A tryptophan sat near one end of the largely helical site on the target, a HEPN domain-containing protein from Paenibacillus, alongside aliphatic side chains edged by charged ones. The binder was an 87-residue minibinder. All structures and outcomes here came from computation, and none was measured.

Target sequence: MSPNTANLSLVKERELHADGDSLQSAKTRIWSELSRSHMNLAILLKDEGQLQPALILAHMAAKTKLKEIALHLRLDFPPDRMTYEDLIDRAREIALIDLETELFLNTLSYIAEPENMSLIKDMHAEHVEMILERVRALLEEMSWKAAPSMKESK

Starting binder: MSAVERAVSRLLSVEEEDVLEELDELLREAFGPDSVQLSSDEEFREFLRFQKEVLRQLKENGASERKIRLSVRVFEATEDAFFYQAQ

This is the structural model for those sequences.
């Protein structure tokens, strides 16, 4: 828990404090905070019985995480806009998510749409809780896969 | 009166079908014409606090699930605008 390893930390601090890396880290932190805030609010609203708002916020958290990673990795997108489908396609291309995760996120997107609220009325709170936990775990997994420390076997 | 308390008071007083327009106007008043500025860390954190507190106070004051849901939709749209400005 001590941050004071002079030799190695000095080299790492120079790499992390490069102007470009520092600016990217600040923007990534802001988007990471937004995604986490949405997830925390989703859990709060689920605990208060607000199941549909909770699902919408969980979907927003996942979408925001994808946007964060796209900005961090400087992924190319169509010039007009960056749609949810574009984010999912790019995430698949870089192996950030697999097909099962894509299907889950598409299902979540469908049930989170305001037009589909009547379909959600029959959902049990336990199912919403499981969905939220799945999203929370997914957010952590995507963060780890996108981190530059993918070669930390030593 | 804080921006949060003013927003909650107005959102509680309008009909559900008016929530989208009312909250969008409140966000423009508090954060500017395109809602949220990406380049200011402090303004972004104020947006997060605003969102959290508005939703909490709407629930605490008995706002319907529909009002809360519609409020969440406006916050999502604000984030999309914010993201496009960052590109």
């Amino acid at each position: 828990m001590s941050p004071n390893t002079a030799n190695l930390s000095l080299v790492k601090e120079r790499e992390l404090h490069a102007d470009g890396d520092s600016l990217q880290s600040a923007k990534t932190r802001i988007w990471s905070e937004l995604s986490r805030s949405h997830m925390n609010l989703a859990i709060l609203l689920k605990d208060e019985g607000q199941l549909q708002p909770a699902l919408i916020l969980a979907h927003m958290a996942a979408k925001t995480k994808l946007k964060e990673i796209a900005l961090h990795l400087r992924l190319d997108f169509p010039p007009d806009r960056m749609t949810y489908e574009d984010l999912i396609d790019r995430a698949r291309e870089i192996a950030l998510i697999d097909l099962e995760t894509e299907l889950f996120l598409n299902t979540l997107s469908y049930i989170a749409e305001p037009e589909n609220m009547s379909l959600i009325k029959d959902m049990h709170a336990e199912h919403v809780e499981m969905i939220l936990e799945r999203v929370r775990a997914l957010l952590e997994e995507m963060s780890w896969k996108a981190a530059p420390s993918m070669k930390e076997s030593k | 009166m804080s921006a949060v308390e003013r927003a909650v008071s107005r959102l509680l007083s309008v009909e559900e079908e008016d929530v989208l327009e009312e909250l969008d106007e409140l966000l423009r008043e508090a954060f500017g014409p395109d809602s949220v500025q990406l380049s200011s860390d402090e303004e972004f954190r104020e947006f997060l606090r605003f969102q959290k507190e508005v939703l909490r106070q709407l629930k605490e004051n008995g706002a319907s699930e529909r009002k809360i849901r519609l409020s969440v939709r406006v916050f999502e749209a604000t984030e999309d605008a914010f993201f496009y400005q960052a590109q």

In the starting model, binder helix 3 lay along target Ile30, Leu34 and Leu41. Helix 4 ran from target Pro53 and Ile56, past Met60, Lys63 and Lys67, to that tryptophan, Trp31. Every mutation below was in the binder and was judged against the running best.

In round 1, p.Val72Ile gave a design predicted to bind much more tightly, which became the running best. The valine on helix 4 had touched target Ile56 and Leu57; isoleucine kept both and also reached Pro53 and Met60. Its extra carbon probably filled this hydrophobic patch better, although binder Asp41 lost its salt bridge to target Arg29.

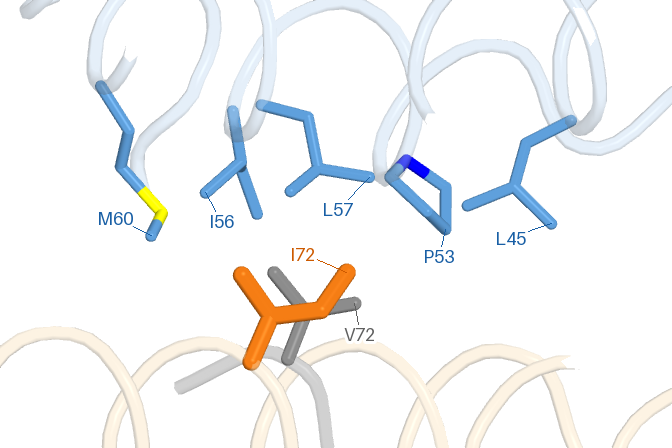
Close-up of p.Val72Ile, old side chain gray and new orange, with target Pro53, Ile56, Leu57 and Met60 in blue. In every panel, a dashed line is a polar contact in that particular model; the discussion ignores those that don't recur across predictions.

Round 2 tried p.Phe44Val, which the calculation disfavored. The helix 3 phenylalanine had covered target Ile30 and Leu34, whereas valine reached only Ile30, so leaving Leu34 less covered may have been the cost. The salt bridge to target Arg29 returned, but that between binder Arg45 and target Glu33 broke.

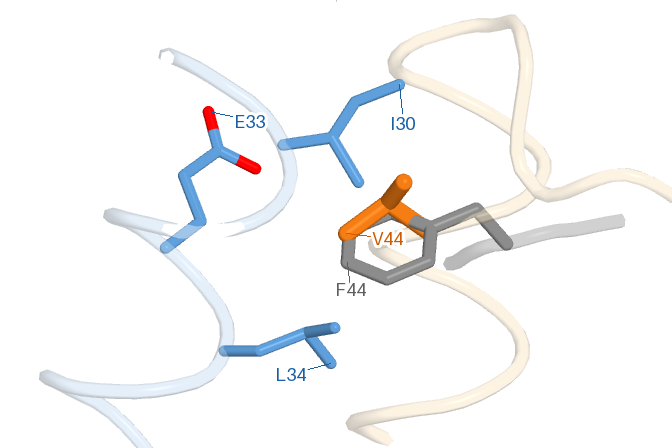
Mutation p.Phe44Val beside target Ile30, Glu33 and Leu34.

In round 3, p.Arg69Glu was predicted to be deleterious. The helix 4 arginine had rested against target Gln52, Pro53 and Ile56, and glutamate retained only Ile56. No salt bridge was involved, suggesting that the arginine's long side chain served as a packing surface.

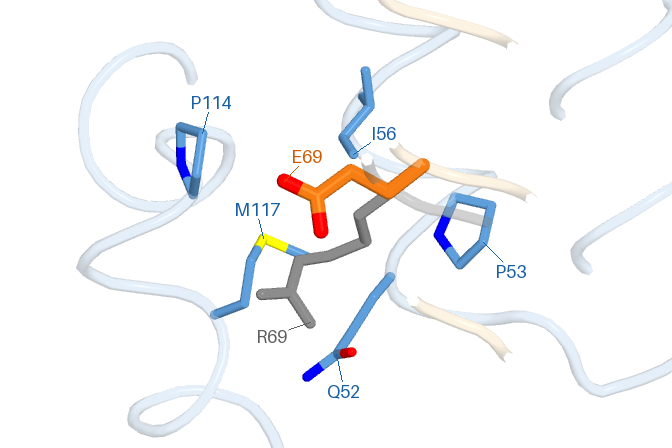
Mutation p.Arg69Glu near target Gln52, Pro53 and Ile56.

Round 4 introduced p.Thr78Phe, which was superior by the score and was carried forward. Neither residue at this helix 4 position made a lasting contact with the target. Nearby, binder Phe83 traded target Lys67 and Leu71 for Leu34, and binder Phe82 left target Trp31. These contacts did not explain the gain.

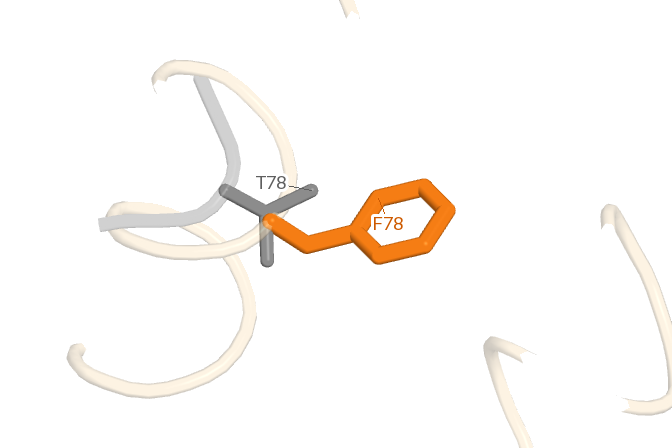
Mutation p.Thr78Phe, with no target residue near enough to draw.

The round 5 design, p.Val4Ala/p.Arg69Glu, was expected to be a weaker binder. Position 4, on helix 1, had no stable target contact in either form. At position 69, glutamate kept target Ile56 but gave up Gln52, Pro53 and Met117, making it the likelier cause.

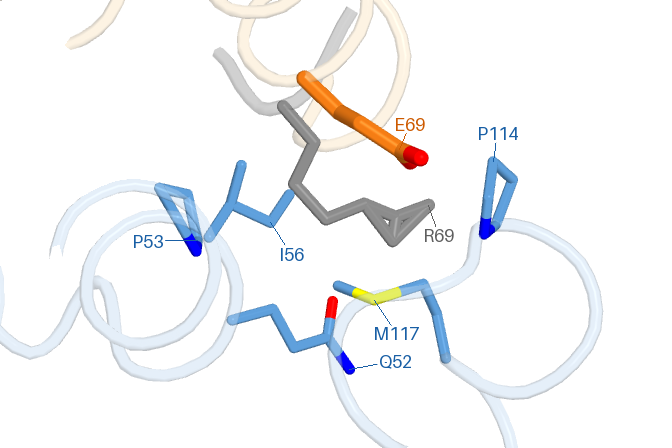
Mutation p.Arg69Glu with target Gln52, Pro53, Ile56 and Met117.

Round 6 applied p.Arg69Glu alone, and the design was predicted to bind more weakly. Glutamate held on to target Ile56, Pro114 and Met117 but lost Gln52 and Pro53. A salt bridge from binder Lys59 to target Glu48 also disappeared, as did a hydrogen bond from the binder's Ala86 backbone to target Lys27. The mutation thus carried a penalty without any change to helix 1.

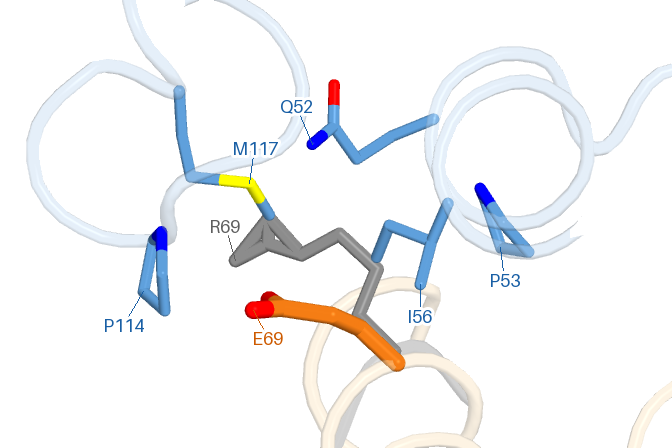
Target Gln52, Pro53, Ile56, Pro114 and Met117 around p.Arg69Glu.

In round 7, p.Phe44Tyr was strongly disfavored by the calculation. Phenylalanine had nestled among target Ile30, Glu33 and Leu34, but with tyrosine the binder could not be placed reliably. The added hydroxyl may have lacked room or a hydrogen-bonding partner.

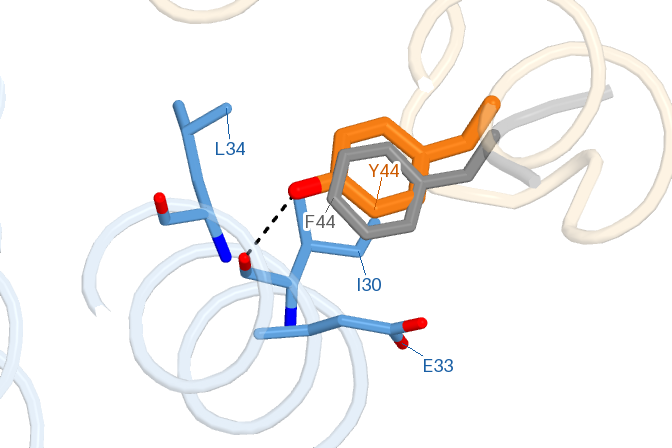
Mutation p.Phe44Tyr beside target Ile30, Glu33 and Leu34.

Round 8 combined p.Arg45Ala/p.Gln51Ala/p.Glu65Ser and was far inferior by the score. On helix 3, the alanines removed Arg45's salt bridge to target Glu33 and Gln51's contact with target Leu41. On helix 4, Glu65 had leaned on target Gln52 and Pro53, whereas serine hydrogen-bonded to Gln50. The whole binder shifted, and no one mutation could be blamed.

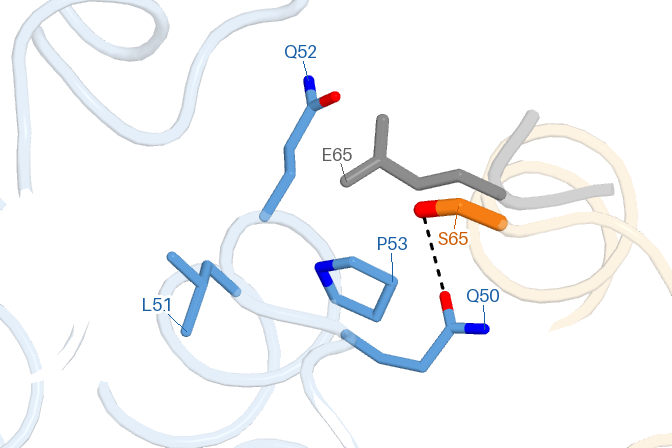
Mutation p.Glu65Ser near target Gln50, Leu51, Gln52 and Pro53.

In round 9, p.Ile72Thr/p.Glu76Tyr was predicted to be highly deleterious. No dependable complex was modelled, so new contacts were unknown. Threonine brought a hydroxyl where isoleucine had met target Pro53, Leu57 and Met60, and tyrosine removed the helix 4 acid paired with target Lys63. Either could have been costly.

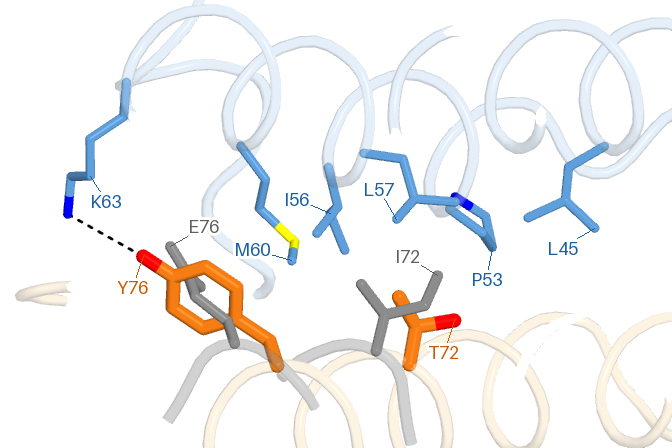
Mutations p.Ile72Thr/p.Glu76Tyr with target Pro53, Leu57, Met60 and Lys63.

Round 10 tested p.Phe44Met/p.Phe47Val/p.Asp80Pro, expected to be a much weaker binder. Its placement was uncertain. Previously, binder Phe44 had touched target Ile30, Glu33 and Leu34, binder Phe47 had grazed that same leucine, and binder Asp80 had paired with target Lys67. Losing two rings and a charge may have hurt, as might a proline distorting helix 4.

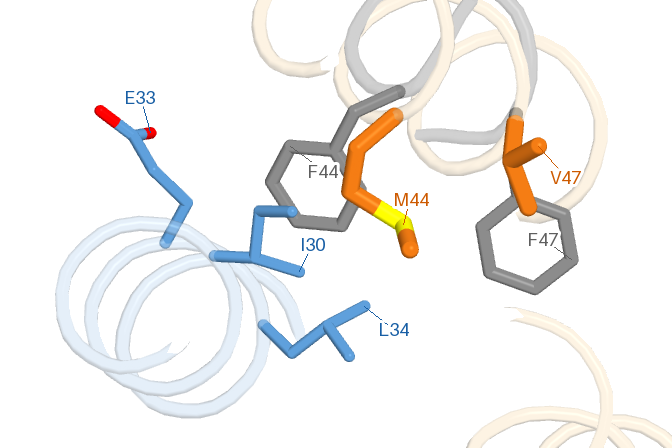
Mutations p.Phe44Met/p.Phe47Val beside target Ile30, Glu33 and Leu34.

Round 11 tested p.Phe44Val/p.Phe47Tyr/p.Phe82Ala, which was favored by the calculation and became the running best. Valine kept target Ile30 and Glu33 but released Leu34, which tyrosine now pressed against where Phe47 had only brushed it. Ala82 skimmed target Trp31, whereas Phe82 had lacked a steady partner. Binder Leu48 gained target Glu33 and Ser37, and binder Arg73 formed a salt bridge with target Glu113, while binder Arg45 lost its own. Since p.Phe44Val alone had been disfavored earlier, tyrosine may have compensated at target Leu34, but no variant isolated this.

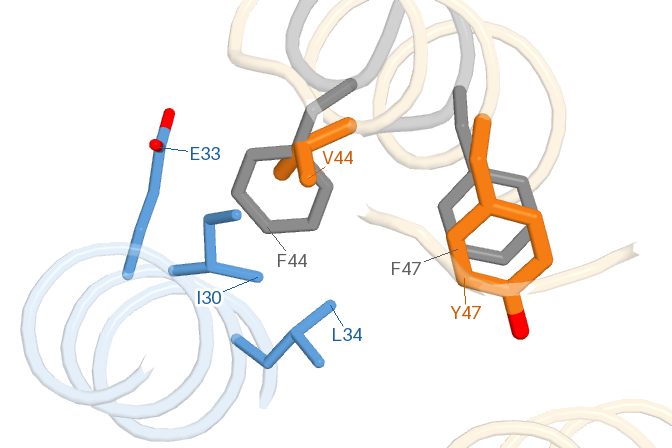
Mutations p.Phe44Val/p.Phe47Tyr beside target Ile30, Glu33 and Leu34.

With p.Glu76Arg/p.Glu79Asp, the round 12 design was predicted to bind far more weakly. Binder Glu76 had touched target Met60 and paired with Lys63, and binder Glu79 had hydrogen-bonded to target His38. The mutant yielded no trustworthy arrangement. Arginine plausibly repelled the lysine, and aspartate may have fallen short of the histidine.

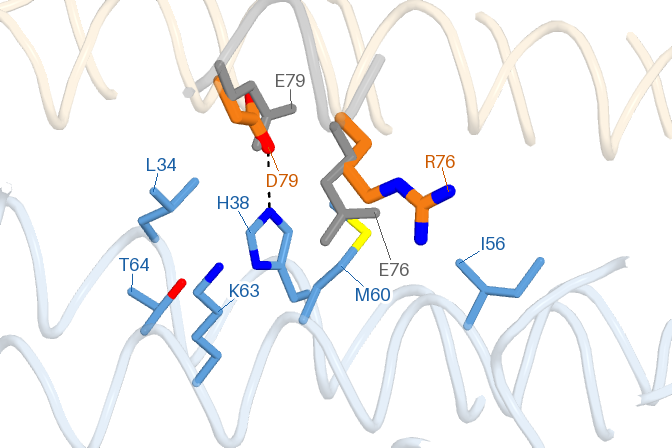
Mutations p.Glu76Arg/p.Glu79Asp with target His38, Met60 and Lys63.

In round 13, p.Arg56Lys was predicted to be roughly neutral and was not kept. Lysine reached from helix 3 to target Leu44, where arginine had held no consistent contact. The salt bridge to target Glu113 and binder Tyr84's contact with target Arg81 were lost, perhaps offsetting this.

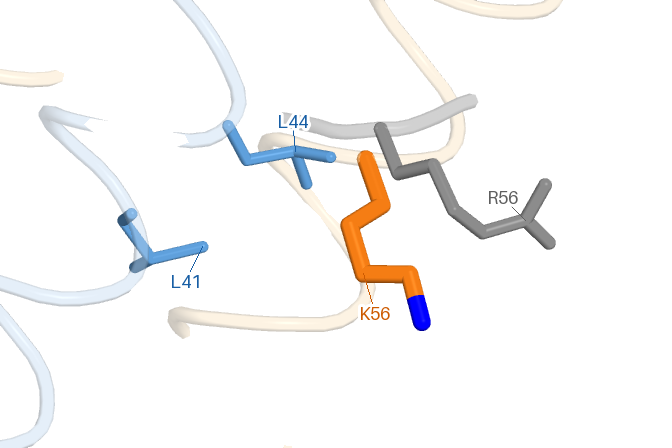
Mutation p.Arg56Lys near target Leu41 and Leu44.

Round 14 returned to p.Arg69Glu, which was inferior by the score. This time glutamate preserved target Gln52, Pro53 and Ile56 and lost only Pro114. The missing partners differed between attempts, but the shorter side chain always covered less; the reversed charge may also have contributed.

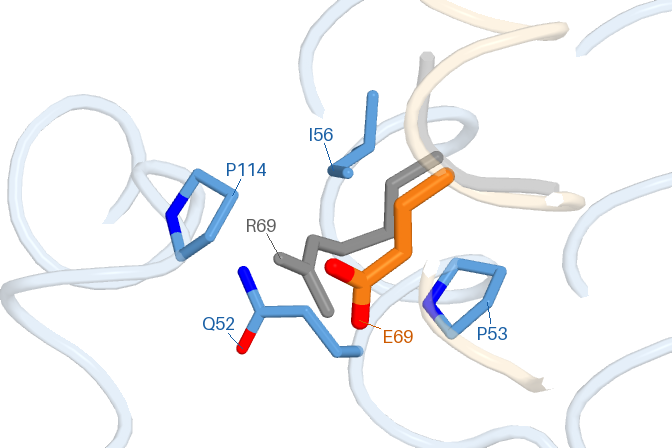
Mutation p.Arg69Glu among target Gln52, Pro53, Ile56 and Pro114.

The round 15 design, p.Lys59Asn/p.Glu76Asp, was expected to be a stronger binder and became the running best. The helix 3 lysine had lain against target Glu48 and Gln50, whereas asparagine hydrogen-bonded to Gln50, a natural match between amides. Aspartate kept glutamate's contact with target Met60 and its salt bridge to Lys63. Binder Asp80 also paired with that lysine, and binder Ile68 and Ala82 settled against target Gln50 and Trp31, respectively. The two mutations' contributions could not be separated.

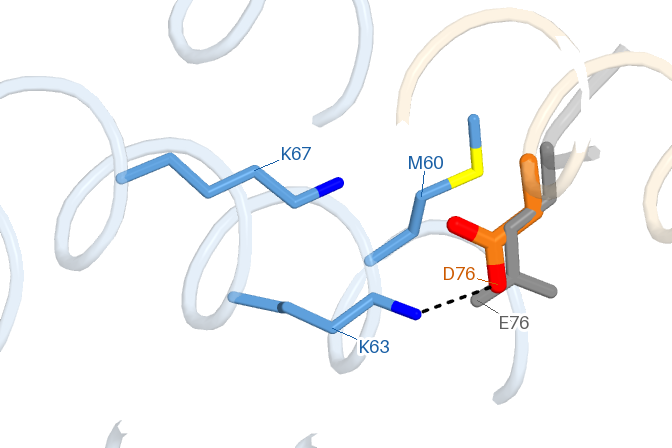
Mutation p.Glu76Asp near target Met60, Lys63 and Lys67.

In round 16, p.Asp41Tyr/p.Ile72Tyr/p.Phe75Gly was heavily disfavored by the calculation. The binder found no convincing position. Its Asp41 had formed a salt bridge with target Arg29, its Ile72 had fitted against target Pro53, Ile56 and Leu57, and its Phe75 had just reached target Met60. Lost charge, crowding at position 72 and a helix loosened by glycine were all possible causes.

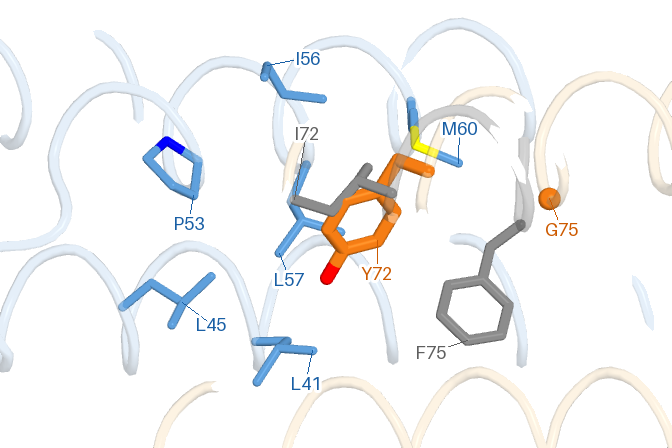
Mutations p.Ile72Tyr/p.Phe75Gly with target Pro53, Ile56, Leu57 and Met60.

The best design overall came from round 15 and was predicted to bind much more tightly than the start, with a confidently modelled interface. It carried p.Phe44Val/p.Phe47Tyr/p.Lys59Asn/p.Val72Ile/p.Glu76Asp/p.Thr78Phe/p.Phe82Ala.

Final binder: MSAVERAVSRLLSVEEEDVLEELDELLREAFGPDSVQLSSDEEVREYLRFQKEVLRQLNENGASERKIRLSIRVFDAFEDAAFYQAQ

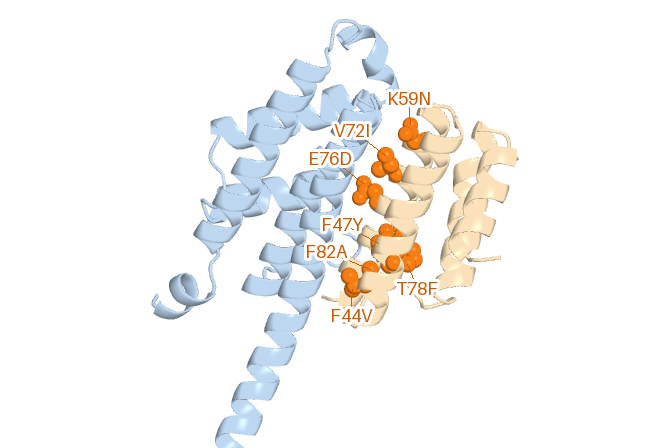
The final complex, target pale blue and binder pale orange, with side chains that differ from the start as orange spheres.

The predictions favored hydrophobic packing bordered by matched charges. The clearest preferences were isoleucine at binder position 72, against target Pro53, Ile56 and Leu57, and arginine over glutamate at binder position 69. Target Ile30 and Leu34 appeared to need cover, from either binder Phe44 or Val44 accompanied by Tyr47. Binder Phe78 was favored for unclear reasons, and binder Phe83, never varied, covered target Trp31.

The favored design placed acids at positions 76 and 80 opposite target Lys63 and Lys67, glutamate at 79 for target His38, aspartate at 41 for target Arg29, and asparagine at 59 for target Gln50, although these positions were tested only in combinations. The calculations argued against tyrosine at 44, and against combinations that put polar or bulky residues at 72, removed the acid at 76, trimmed helix 3 contacts to alanine, or placed proline or glycine in helix 4.